Substitutions in a minibinder against an Impact N-terminal domain-containing protein

The target, from Mycoplasmatota and possibly one domain of the full protein: MLVIIYNNFYYNKTMATLEIKKSKFISYKFNIKSKDDVKLLKEQLKNQHQKARHIVYAYLVIENGVQSGGMSYDGEPSGTAGKPLYFLLERNKLNNCVLFVVRYFGGIKLGASKLIRAYSKVANDEIKSSNQ

The starting binder, 87 residues long: ETVEELQNKLARAYFKLMDEGGVDNEDQRDGTELLIDVLNIVDDGAPQEAYQEAAEKLMEKLEELVGDNFEEIRELLEEIEEKVYNQ

Here is the predicted structure of the unmutated complex.
């Protein structure tokens, strides 16, 4: 889907979804020019997903010839959410890009194993579908 | 203990080791991918040889990152193998 924020266009061709034990994971991939774009996109997703338990992201950008990146956990256990997204960006050499995963809690606690696999699976599915 | 509980212990032990071993985030990528492979192989119903190969790759990467300091992970990998394939 095309996202328009203050005359900036952010394109998300598809979104991938995954459901595990009634928790729902929705991933998005956007092209970005700077880390400031990540803040704007997170606010937009927060408005679209007001009941989501977590909105997790990772990004890589090149600004003035310098590569930088970042990630968030948004309350998820360390290592289970942001790191898998960040590593997928690095592995696929995706610069000037942000991955988001929006999670709705389904009432059943997922352990660390299922969490890392869910975030990794849905983000990887988004990368594959957006490259086709 | 169930297989799922052992898988959760393995994931937690892995990230605890990365933190306590002082492994920088950028050096953790390959090990984290190998951990996910091991966890998925169990749920995918893969044959025991595929599990053994995945576990060996993870342990080889851990030796590179933290030396011999991964005995808890080795024990968990063996417990998972026994529980999944030798029951």

The site combines a helical target surface, including K83, F87, E90, R91, A112, S113, I116 and R117, with loop residues such as K21, G79 and G111. The binder's first helix meets K21, G79 and the stretch around A112, while its second reaches from K83 and R91 to R117.

All structures and outcomes here are computed, reflecting predicted interface quality without experimental support. Each design is compared with the parent sequence, the best so far. Substituted residues belong to the binder, and their contact partners to the target.

1. E4L/I36P replaces a salt bridge to target K21 and a hydrophobic contact with I116. The design is far inferior by the score, and its position on the target is uncertain. Leucine cannot pair with lysine, and proline probably disrupts the second helix, but their effects cannot be separated.

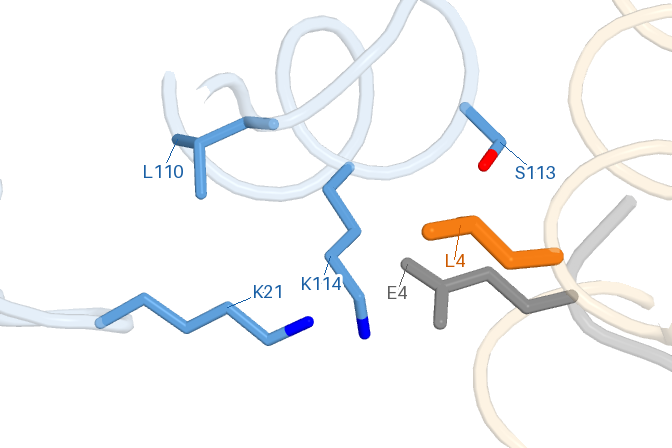
E4L near target K21, S113 and K114, with the old side chain gray, the new one orange and target residues blue. Here and below, any dashes link polar atoms that lie close in one sampled model; a bond that most other predictions lack is treated as absent in the text.

2. Q28R changes a glutamine that hydrogen-bonds to target K83 and rests against F87. By the score, the result is far inferior. No reliable placement emerges, plausibly because arginine brings a positive charge up to the lysine.

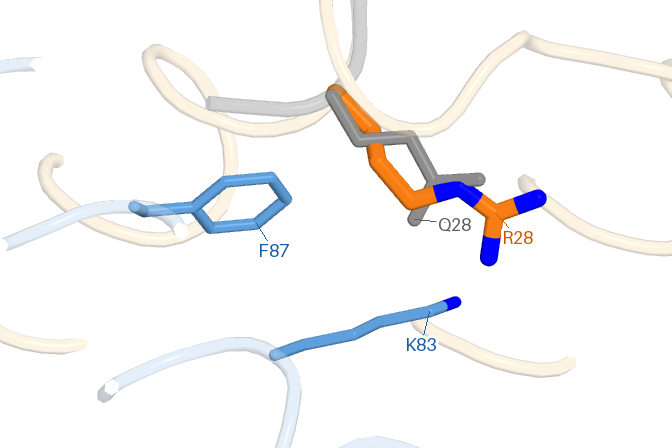
Q28R laid onto the parent's pose, with target K83 and F87.

3. N8K/T32N/E33D alters N8, which touches target G111 and hydrogen-bonds to the backbone of A112 and S113; T32, which lies against F87; and E33, which pairs with R91. This combination is far inferior by the score. The complex is too uncertain to read, though a long lysine seems ill suited to replace asparagine's short-range hydrogen bonds.

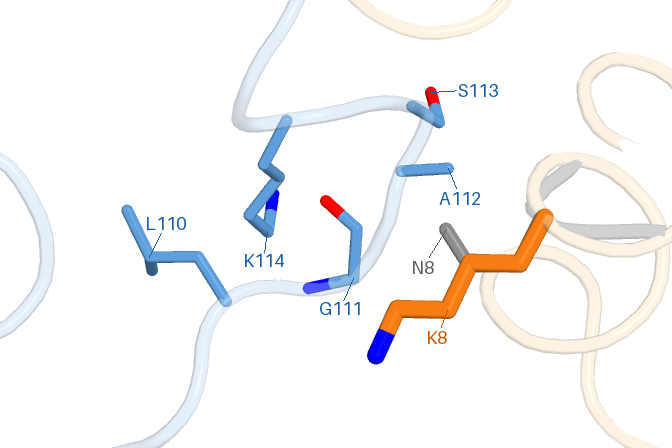
N8K overlaid on the parent's pose, beside target G111, A112 and S113.

4. N8Q/D30S lengthens the amide that meets the backbone of target A112 and S113 and removes a carboxylate paired with R91. The score rates it far inferior, and the binder has no dependable position. A misplaced amide, a lost charge pair or both could be responsible.

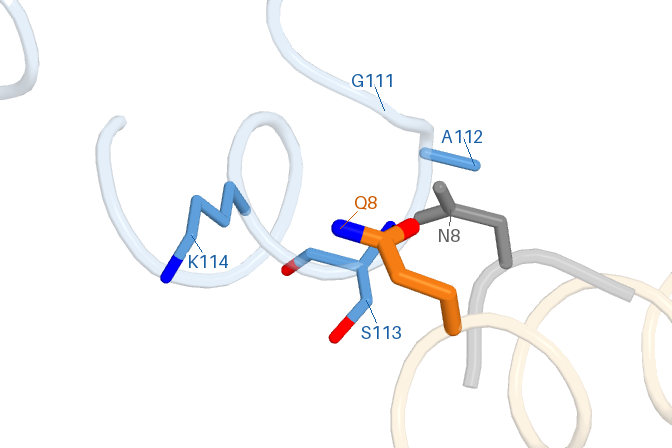
N8Q beside target G111, A112 and S113.

5. F15Y/R29K/D43N changes F15, against target G79 and I116; R29, against F87 and paired with E90; and D43, paired with R117. Although conservative on paper, the design is far inferior by the score. Its docking is unresolved, so neutralizing D43 is only one candidate cause.

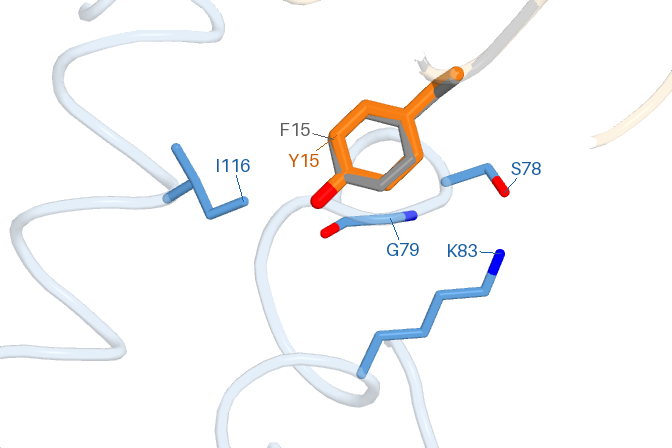
F15Y superimposed on the parent's pose, near target G79, K83 and I116.

6. A11L enlarges an alanine that sits against target A112. This single substitution is far inferior by the score. No trustworthy complex is predicted, suggesting that the helix approaches too closely here to admit leucine.

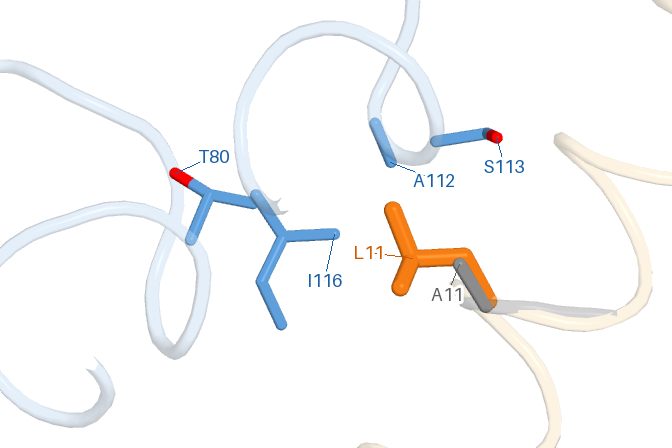
A11L laid onto the parent's pose, with target T80, A112, S113 and I116.

7. N8D/Q28E turns two amides into acids, one hydrogen-bonded to the backbone of target A112 and S113, the other to K83. The design is superior by the score and becomes the parent sequence. E28 forms a salt bridge with K83 and keeps F87, while D8 retains G111 but loses the backbone hydrogen bonds. Elsewhere, binder E4 reaches K114, A11 reaches S113, and N25 hydrogen-bonds to E90. The new charge pair is a plausible benefit, though neither substitution is tested alone.

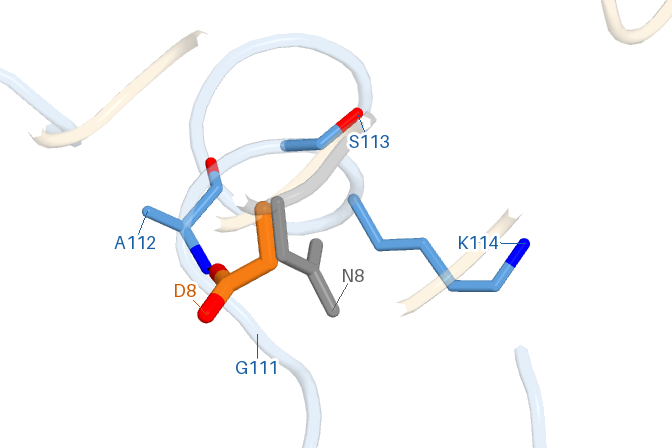
N8D with target G111, A112, S113 and K114.

8. E4R/D8G reverses the charge facing target K21 and K114 and removes the side chain touching G111. The outcome is far inferior by the score, with no credible arrangement of the chains. The lysines may repel arginine, and glycine may loosen the helix.

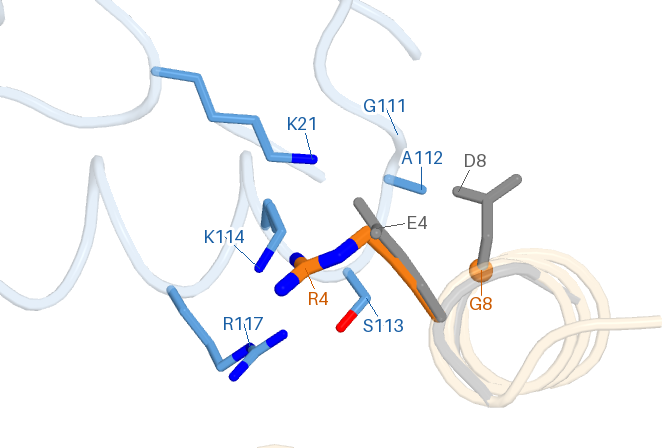
E4R and D8G overlaid on the parent's pose, near target K21, G111 and K114.

9. F15Y/N40Q adds a hydroxyl to the ring against target G79, T80 and I116, and lengthens the residue against R117. By the score, this pair is far inferior. Y15 hydrogen-bonds to the G79 backbone but leaves T80, Q40 only grazes R117, and binder N25 loses its bond to E90. The added hydrogen bond apparently cannot offset a poorer fit.

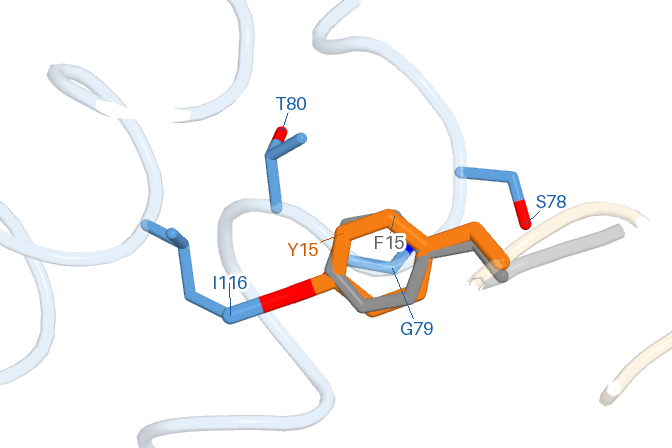
F15Y beside target G79, T80 and I116.

10. D8N/K16R/D27G restores asparagine beside target G111 and changes two residues without steady target contacts. This design proves superior by the score, and all three substitutions carry forward. N8 regains its hydrogen bonds to the backbone of A112 and S113, while R16 and G27 still make no steady contact. Binder E4 loses K114, A11 loses S113, and D19 loses a salt bridge with K83. The recovered bonds may explain the gain, since an amide can donate hydrogen bonds and a carboxylate cannot, but the other substitutions could contribute.

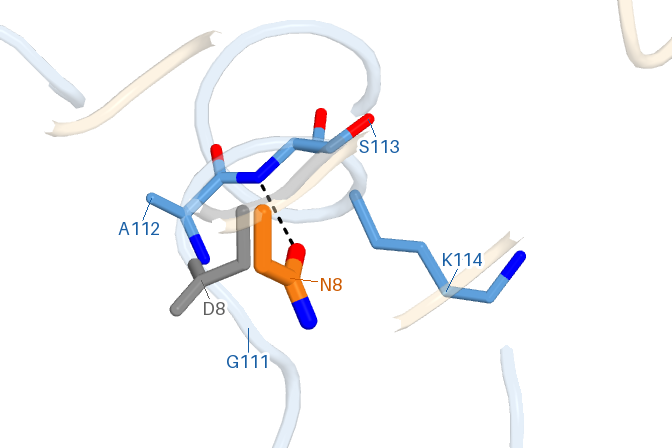
D8N with target G111, A112 and S113.

11. R29Y replaces an arginine that lies against target F87 and R91 and pairs with E90, despite R91's nearby positive charge. The score places it far inferior to the parent sequence. Y29 keeps the packing and hydrogen-bonds to R91, but the E90 salt bridge disappears, as do the binder's contacts from N25 to E90, T32 to F87 and N40 to R117. New contacts with K114 and R117 do not compensate. Pairing with E90 seems to matter more than relieving the repulsion.

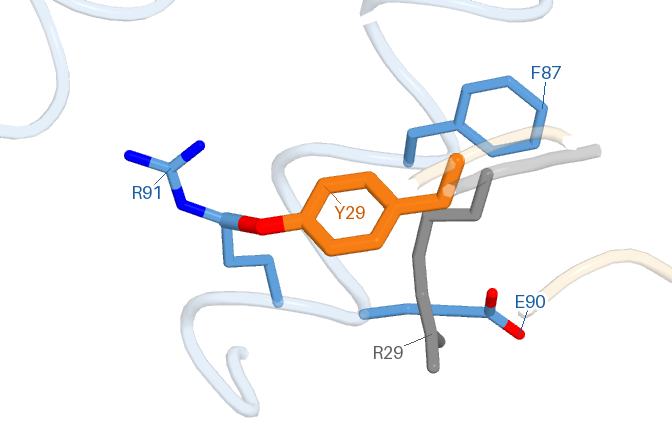
R29Y among target F87, E90 and R91.

12. Q7N/E28F/I36H changes Q7, which brushes target S113 and R117; E28, which meets K83 and F87; and I36, which contacts I116. It comes out far inferior by the score. The binder docks differently, with F28 against target T17, K24 and I26, H36 against target Y11 and Y28, and N7 without a steady partner. Losing both a charge pair and an aliphatic contact probably undermines the original arrangement.

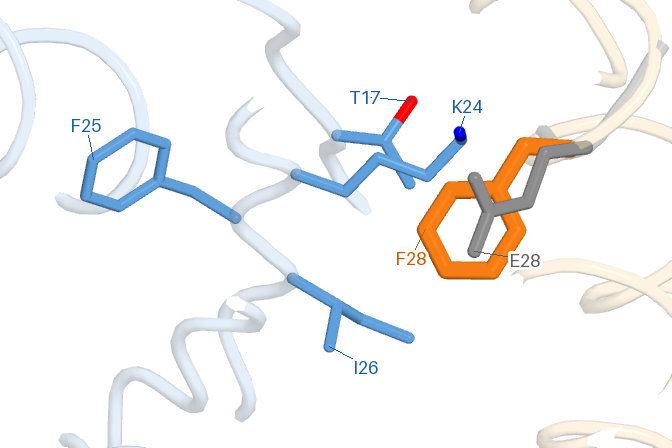
E28F near target T17, K24 and I26, with the old binder laid onto the new pose.

13. F15L shrinks the side chain against target G79, T80 and I116. Superior by the score, this design becomes the parent sequence. L15 keeps only G79, but binder A11 regains S113, I36 moves from I116 to R117, and the L39 backbone hydrogen-bonds to R117, while N40 stops packing against it. Less bulk may let the helices settle more comfortably, although the contacts alone do not establish why.

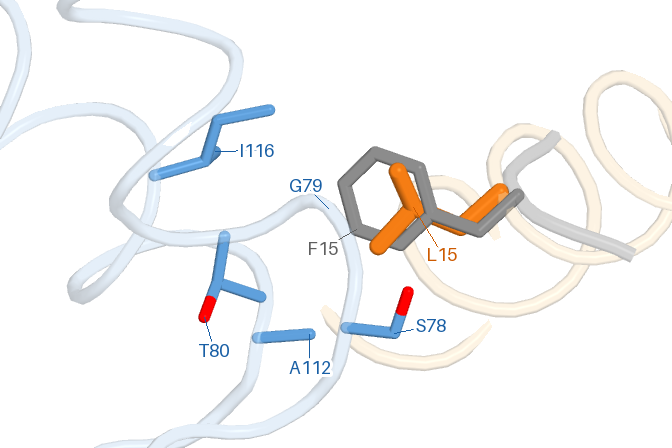
F15L with target G79, T80 and I116.

14. Q7N/R29V/E33W shortens a glutamine with marginal contact and replaces the salt-bridge partners of target E90 and R91. The design is far inferior by the score. N7 skims S113, V29 keeps only F87, and W33 lies against L88 and R91. Binder D30 also loses its salt bridge with R91, and I36 and L39 give up their newly gained R117 interactions. Hydrophobic contact seems a poor exchange for this charged network.

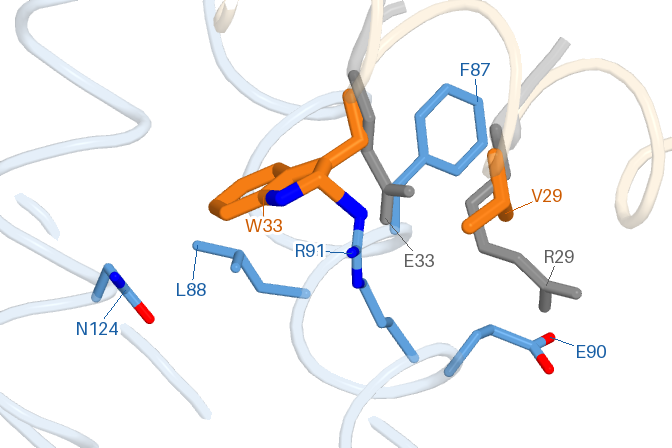
R29V and E33W near target F87, L88, E90 and R91.

15. E1D/L15F/E28Q changes a terminal residue without steady contacts and reverts the residues facing target G79 and K83. By the score, it is far inferior. D1 stays unengaged, F15 recovers T80 and I116, and Q28 meets K83 through a hydrogen bond instead of a salt bridge. The contact shifts around S113 and R117 from design 13 reverse. This fits a preference for L15 and E28 without apportioning the loss.

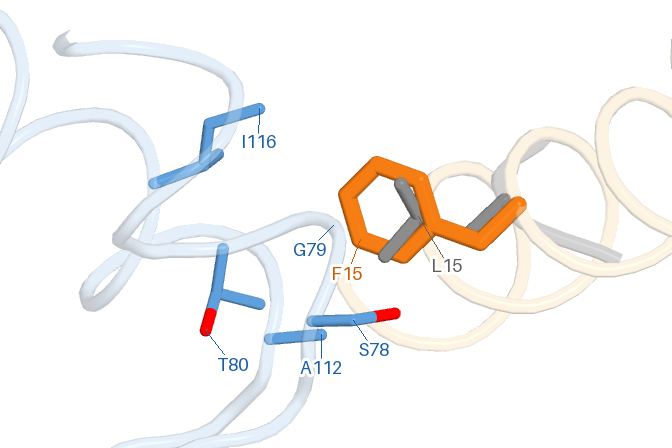
L15F beside target G79, T80 and I116.

16. L39N replaces a leucine that lies against target S113 and R117 and hydrogen-bonds to R117 through its backbone. The result is inferior by the score, though less severely than the other losses. N39 hydrogen-bonds to S113 and still touches R117, and binder L15 and I36 gain I116, but the backbone bond is gone. Leucine's nonpolar surface probably fits better here.

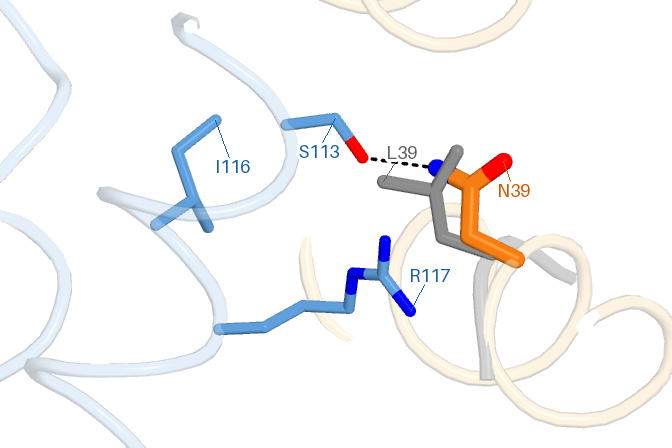
L39N with target S113, I116 and R117.

17. E33D/D43E shortens the acid paired with target R91 and lengthens the one paired with K114 and R117. Despite unchanged charge, the design is far inferior by the score. D33 still pairs with R91 and E43 with K114, but E43 merely touches R117. Binder I36 returns from R117 to I116, and L39 loses its backbone bond. Side-chain reach probably matters, with the disturbance around R117 the most visible cost.

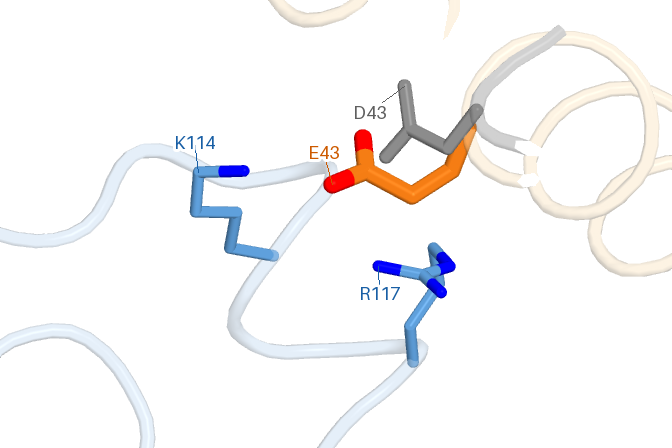
D43E with target K114 and R117.

The best overall is design 13, which carries F15L/K16R/D27G/Q28E and is far superior to the start by the score, with a confidently predicted interface: ETVEELQNKLARAYLRLMDEGGVDNEGERDGTELLIDVLNIVDDGAPQEAYQEAAEKLMEKLEELVGDNFEEIRELLEEIEEKVYNQ

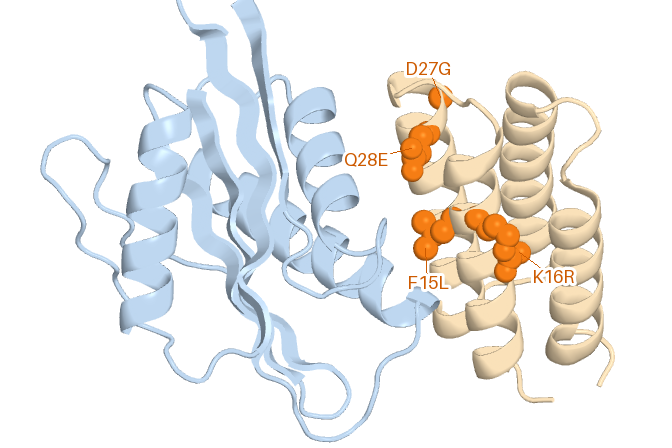
The whole final complex, with the target pale blue, the binder pale orange and side chains that differ from the start as orange spheres.

The predictions favor a binder that meets this largely basic site with well-placed acids: E4 for target K21, E28 for K83, D30 and E33 for R91, and D43 for K114 and R117. Binder R29 supplies the opposite charge for target E90, assisted by a hydrogen bond from N25. On the first helix, they favor asparagine at 8 for the target backbone, a small alanine at 11, and leucine over an aromatic ring at 15. On the second, T32 covers target F87, while I36, L39 and N40 gather around R117.

The clearest things to avoid, each tested alone, are arginine at 28, leucine at 11, tyrosine at 29 and, less severely, asparagine at 39. Combined substitutions also caution against helix-breaking residues at the interface, removing charge pairs, and changing the length of side chains that already reach their partners.